Scientist: The target is a bacterial HTH merR-type domain-containing protein: MRLLRSREVQALTGLSADQLREWTGRRGLVAPDVPPRGKGTQARFSWQTVLVLRLAVVLKQEFHVELKAQRELFAGLQRELAGRSFPTLWPKSVVLHGPGRWELLDVEDIKIGSNKGCIVLPFASHLEALSVGFGLPDPMQQLPLFAAVKVQ

The starting minibinder is: SAADEFQAQLNGVLLAIYFLFTAIYAQLGGEGRRQVKRSLQEFLRLSDEFVQTNDLDVLRRALTVADDAFRRHAGQAVDVDAIVARFERLAQ

Folding the sequences together gives this model.
């Protein structure tokens, strides 16, 4: 999919212009895929980087996590998500055990019962929002491509 | 743009196939379930390879994996030629 500019990223993440500049520039929390190249240019973002930004928003807003402590998580996620398709990531969650201790797992592989709690961030709702934002066709409209086979 | 339409259509089709895989998986048990899971894993691997390479032969292979699995386990087909032709046109 195409790279997004700052205004589109704001719409898909709920970040203000100031927050996006701070998080992706000054504070260096989540790097843009293409940094700005001087005066009057804008950073550009892949949908995978927008997913990472959405997870950062959840960590800050819902869990009150100090995002500075999670730079390695965000950089690691950007590497792991790069070049992946929507269906590959759809069943995935990030499981955060602490700063720098995280896993990318399918829901069925998540084990409960460790001595410590964790934060689980499923991807599916975020990917649904991105699919709408990018205008992916409704799966129901694709059904004619998958017709029943009649044995003669 | 044509490039934006290509990527949106691609991810939409791949995601629809993924959802059909999961529906078939949910209806099966035993060896059929294991076979569908293996086919799904190969479909996902080829889907990622296609996104990285833009090689339409890789897309055809991914769609063929799904078609073979859907025919075997659900009496359904994937119209591989129609889907590839759509993306050939969008790539121009």
């Amino acid at each position: 999919m195409r790279l997004l500019r700052s205004r589109e990223v704001q719409a898909l993440t709920g970040l203000s212009a100031d927050q996006l500049r701070e998080w992706t520039g000054r504070r260096g929390l989540v790097a843009p895929d293409v940094p700005p190249r001087g005066k009057g240019t804008q950073a550009r973002f892949s949908w995978q980087t927008v997913l990472v930004l959405r997870l950062a928003v959840v960590l800050k807003q819902e869990f009150h996590v100090e995002l500075k402590a999670q730079r390695e998580l965000f950089a690691g996620l950007q590497r792991e998500l790069a070049g992946r398709s929507f269906p590959t990531l759809w069943p995935k969650s990030v499981v955060l055990h602490g700063p720098g201790r995280w896993e990318l797992l399918d829901v069925e592989d998540i084990k409960i019962g460790s001595n410590k709690g964790c934060i689980v961030l499923p991807f599916a709702s975020h990917l649904e929002a991105l699919s709408v934002g990018f205008g992916l066709p409704d799966p129901m409209q694709q059904l004619p491509l998958f017709a029943a086979v009649k044995v003669q | 743009s044509a490039a934006d339409e290509f990527q949106a259509q691609l991810n939409g089709v791949l995601l629809a196939i993924y959802f059909l895989f999961t529906a078939i998986y949910a209806q099966l048990g035993g060896e059929g379930r294991r076979q569908v899971k293996r086919s799904l894993q190969e479909f996902l691997r080829l889907s990622d390879e296609f996104v990285q390479t833009n090689d339409l032969d890789v897309l055809r292979r991914a769609l063929t994996v799904a078609d073979d699995a859907f025919r075997r386990h659900a009496g359904q087909a994937v119209d591989v030629d129609a889907i590839v032709a759509r993306f050939e046109r969008l790539a121009q």

Where do they meet?

Colleague: Every structure and binding outcome here is computed rather than measured. Binder helix 1 lies across a largely nonpolar surface that includes target F86, P87, W90, P139 and F146. On helix 2, binder D48 makes polar contacts with target R84, S85 and T88. A short binder strand and its flanking loops pair with the target backbone from L145 to V149.

Scientist: Call the best design so far the template. Does A77S gain or lose affinity against it?

Colleague: It gains a great deal of predicted affinity and becomes the template. Binder A77, in the strand, already pairs backbone to backbone with target A147. Serine keeps that pairing and adds a side-chain hydrogen bond to the same residue's backbone, which probably secures the strand.

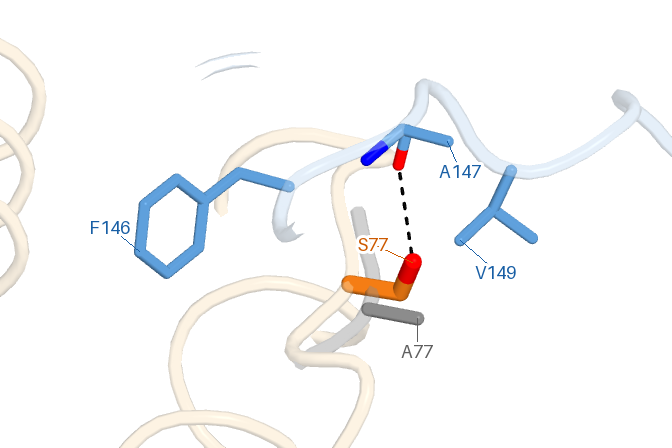
A77S near target F146, A147 and V149, with the old side chain gray, the new one orange and target residues blue. Here and below, any dashes link polar atoms that lie close in one sampled model; a bond that most other predictions lack is treated as absent in the text.

Scientist: Does N11Q make a better binder?

Colleague: Yes, it is predicted to, and the mutation is kept. On helix 1, glutamine preserves asparagine's contacts with target F86 and L136, including the hydrogen bond to the F86 backbone. It also reaches target S85, so the extra length may improve the fit.

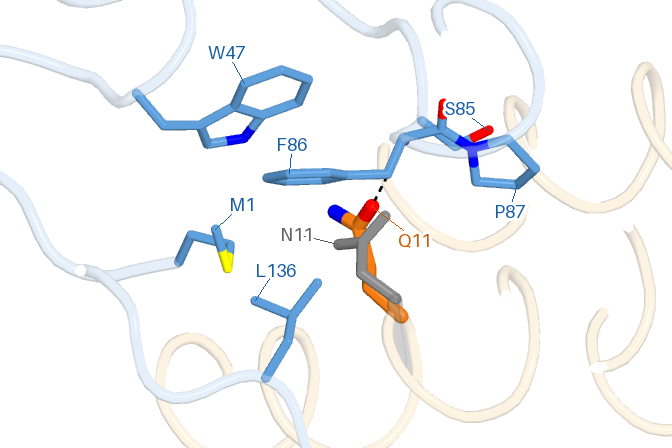
N11Q among target M1, W47, S85, F86, P87 and L136.

Scientist: What do Q11V and G12V together do to complex formation?

Colleague: It is predicted to be strongly disfavoured, so the template stays. Binder V11 still touches target F86 and L136 but loses the hydrogen bond and the contact with target S85. Next door, where glycine only grazes the target, valine presses against its P137, P139 and Q142. The lost bond, crowding or valine's poor fit in helices could each be responsible.

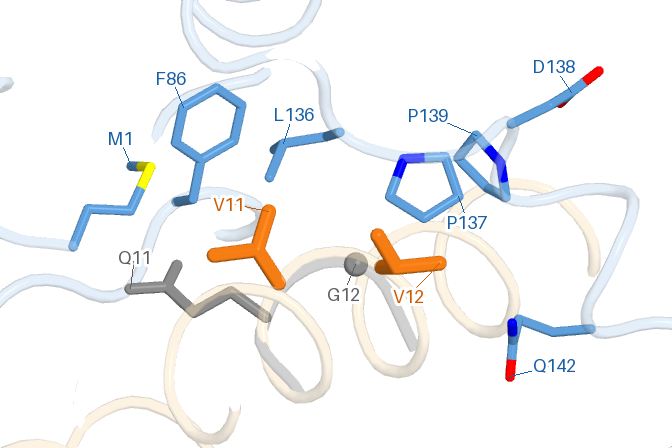
Q11V and G12V near target F86, L136, P137, P139 and Q142.

Scientist: Will Y25R let the binder engage more strongly?

Colleague: No, about as strongly in the prediction, and it is not kept. This helix 1 tyrosine has no lasting target contact, whereas arginine forms a salt bridge with target E108. Competition from water may offset the attraction.

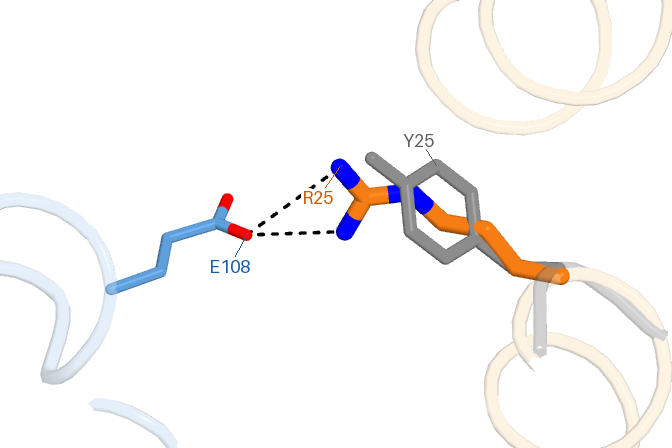
Y25R beside target E108.

Scientist: Does the Q76L candidate gain or lose affinity?

Colleague: Neither; predicted affinity is conserved, and the template stands. The strand's glutamine only brushes target F146 through V149, and leucine is similarly peripheral. Binder F70 picks up contact with target F146, without evident benefit.

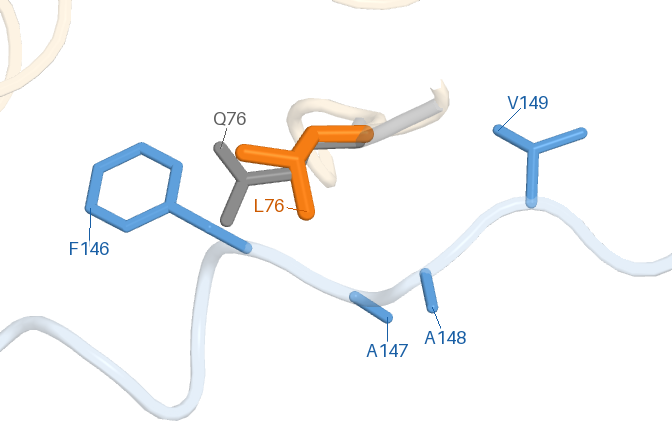
Q76L alongside target F146, A147, A148 and V149.

Scientist: Is the binder better with L20R?

Colleague: No, it is modelled as no different, so leucine stays. Both side chains rest on target F146 from helix 1, and arginine's hydrocarbon stem plausibly stands in for leucine.

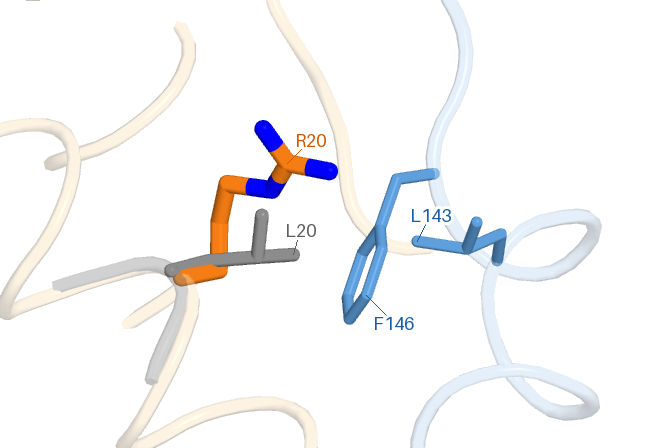
L20R near target L143 and F146.

Scientist: Predict the effect of D4S with F19W on complex formation.

Colleague: It is predicted to be heavily disfavoured, and both helix 1 mutations are dropped. Serine loses aspartate's contact with target M1, though it hydrogen-bonds to the backbone of target R2. Tryptophan meets target W90 and P139 as phenylalanine does. The larger ring may fit poorly, or the lost negative charge may matter, but this candidate cannot separate them.

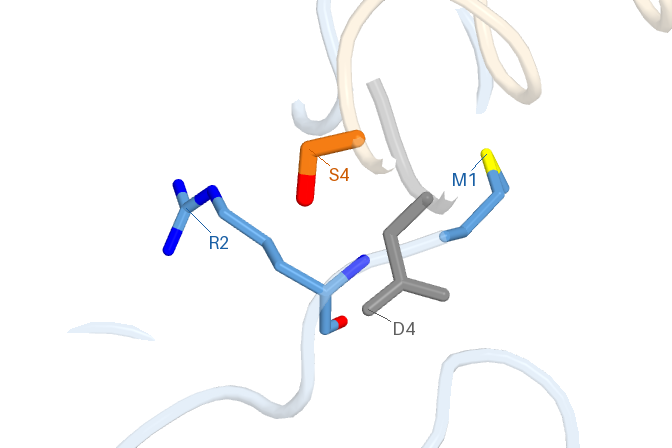
D4S beside target M1 and R2.

Scientist: Will V78L strengthen engagement?

Colleague: No, expected strength is about the same, and valine stays. Either strand residue lies against target F146. Binder L15 and L20 gain contacts, while binder D79 loses its backbone hydrogen bond to target L145, so the changes may cancel.

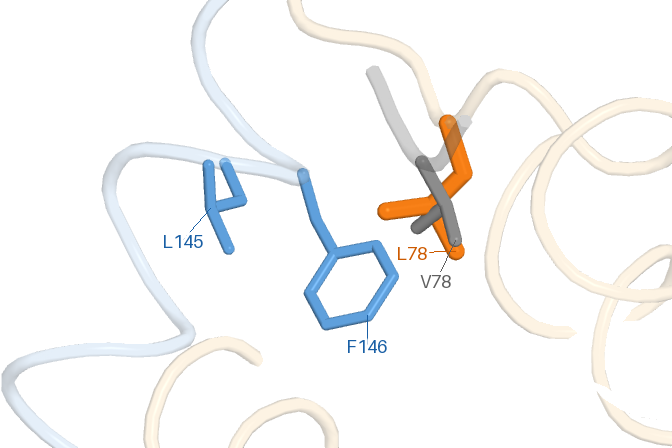
V78L near target L145 and F146.

Scientist: Does affinity rise or fall with Q76Y?

Colleague: Predicted affinity holds level, leaving the template unchanged. Tyrosine settles against target A148, which glutamine only skims. Elsewhere, binder L44 gains a backbone hydrogen bond to target T88 and binder R86 loses its bond to target Q142, perhaps an even trade.

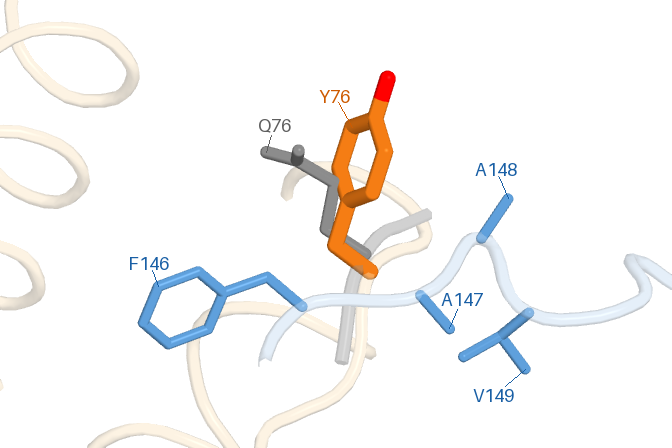
Q76Y alongside target F146, A147, A148 and V149.

Scientist: Does D79V improve the binder?

Colleague: No, computed binding is much the same, so aspartate remains. Either loop residue touches target L145 and hydrogen-bonds to it through the backbone, which probably explains why the side chain can change.

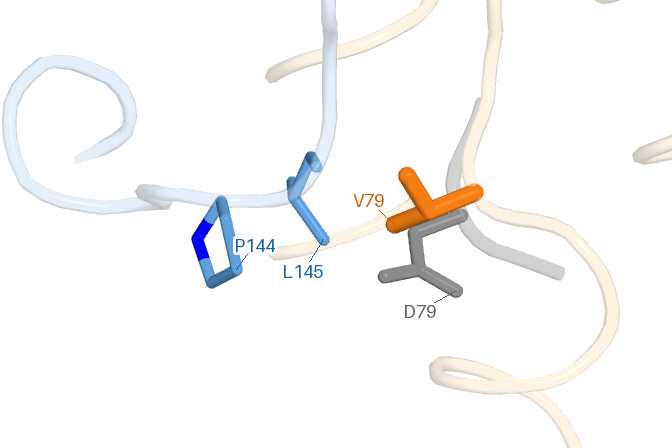
D79V beside target P144 and L145.

Scientist: How should Q9I with Q76V affect complex formation?

Colleague: They are predicted to leave it essentially unaffected, and neither is kept. On helix 1, isoleucine meets target P137 just as glutamine does. On the strand, valine retains only a glancing contact with target V149. Neither nonpolar replacement finds a new partner.

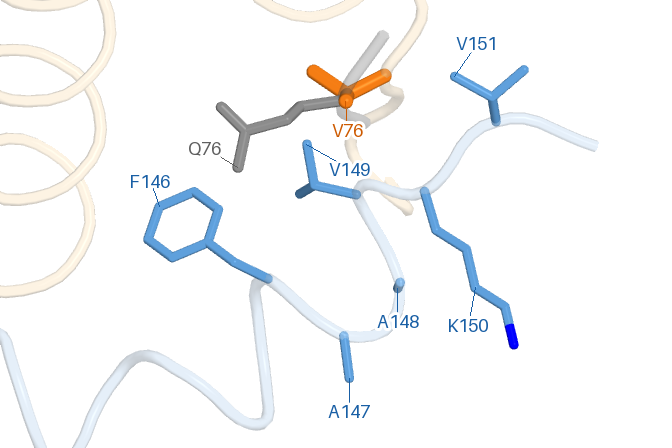
Q76V along the target stretch from F146 to V151.

Scientist: Do F50M and Q76L make a better binder?

Colleague: Yes, predicted binding improves, and both enter the template. Binder position 50, on helix 2, has no persistent target contact before or after, and binder L76 only skims the target strand. Since Q76L alone is neutral, F50M seems to matter, by itself or in combination. The contacts do not explain why.

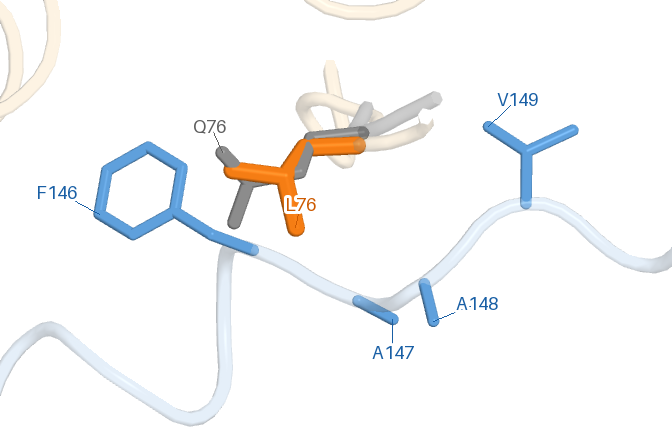
Q76L near target F146, A147, A148 and V149.

Scientist: Will V13L make the binder hold on more strongly?

Colleague: No, about as strongly by prediction, so it is left out. From helix 1, valine grazes target Q142. Leucine extends toward target L145 and F146 too, but apparently too lightly to matter.

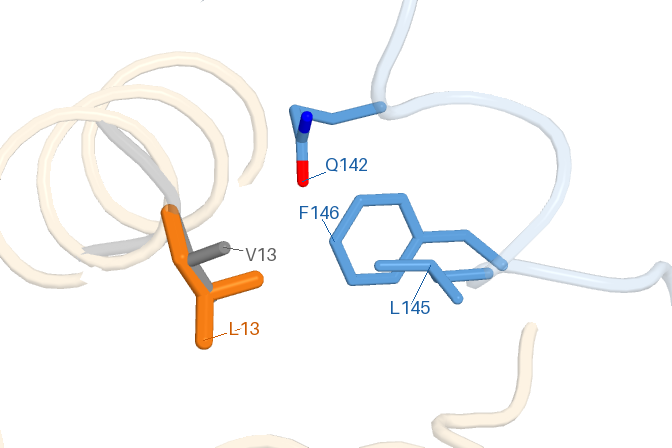
V13L near target Q142, L145 and F146.

Scientist: Does a candidate with Q9K and L44F gain or lose affinity?

Colleague: Neither; modelled affinity is conserved, and the template stays. Lysine keeps glutamine's contact with target P137. On helix 2, phenylalanine retains leucine's contact with target P87 and adds packing and a backbone hydrogen bond to target T88. Binder L15 loses target P87, however, possibly offsetting that.

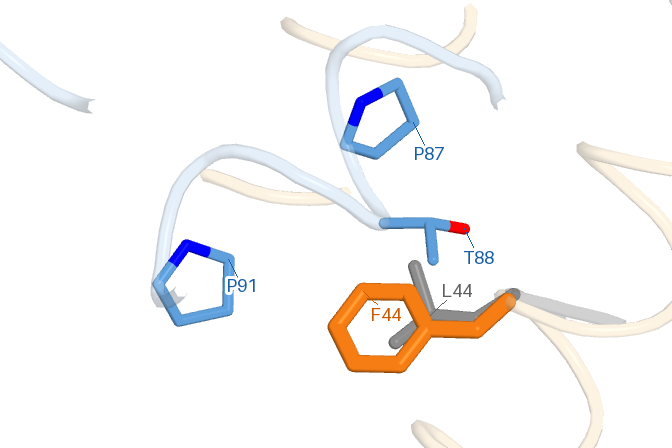
L44F beside target P87, T88 and P91.

Scientist: Is the binder better with V13F and L44F?

Colleague: No, it is predicted to be no different, and neither carries forward. Binder F13 rests on target L145, beyond valine's reach, while binder F44 spreads from target P87 to T88 and P91. Binder L15 loses target F86, so the added bulk may mostly redistribute packing.

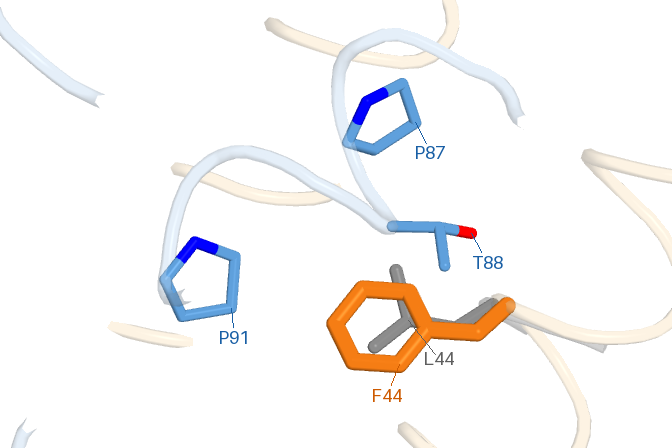
L44F with target P87, T88 and P91.

Scientist: What is the prediction for complex formation with L44I?

Colleague: It is expected to be unaffected, so leucine stays. Isoleucine keeps target P87 and adds target T88, but binder L15 and Y18 lose target P87 and P91 respectively. Again, a gain on helix 2 seems balanced by losses on helix 1.

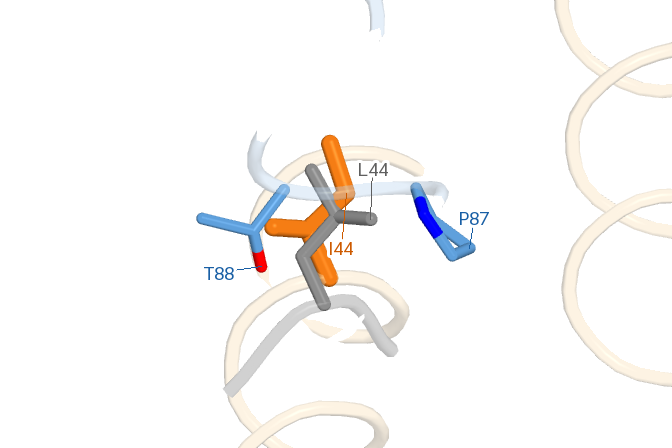
L44I beside target P87 and T88.

Scientist: Which design is best overall?

Colleague: The one carrying N11Q, F50M, Q76L and A77S. Its predicted binding is far better than the starting design's, and its interface is modelled with confidence. Its sequence is: SAADEFQAQLQGVLLAIYFLFTAIYAQLGGEGRRQVKRSLQEFLRLSDEMVQTNDLDVLRRALTVADDAFRRHAGLSVDVDAIVARFERLAQ

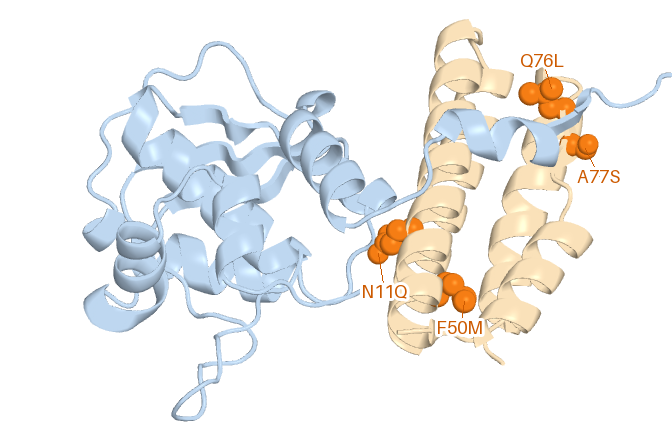
The whole final complex, with the target pale blue, the binder pale orange and side chains that differ from the start as orange spheres.

Scientist: So what does this target want from a binder?

Colleague: The predictions favour backbone pairing from binder positions 75, 77 and 79 to target V149, A147 and L145, with serine at 77 adding its hydroxyl. At binder 11 they favour glutamine, which reaches target S85 while hydrogen-bonding to the target backbone. Methionine at binder 50 appears helpful alongside L76, despite lacking steady target contact.

The modelled interface also rests on nonpolar and aromatic binder residues: L14, L15, Y18 and F19 around target P87 and W90, and I17, L20 and V78 on target F146. Binder D48 and K37 supply charges opposite target R84 and E108, although no candidate tests them.

The predictions argue against paired valines at binder 11 and 12, and against D4S combined with F19W. Extra bulk at binder 13, 44, 76 or 78, or a salt bridge from 25, is tolerated but shows no clear predicted benefit.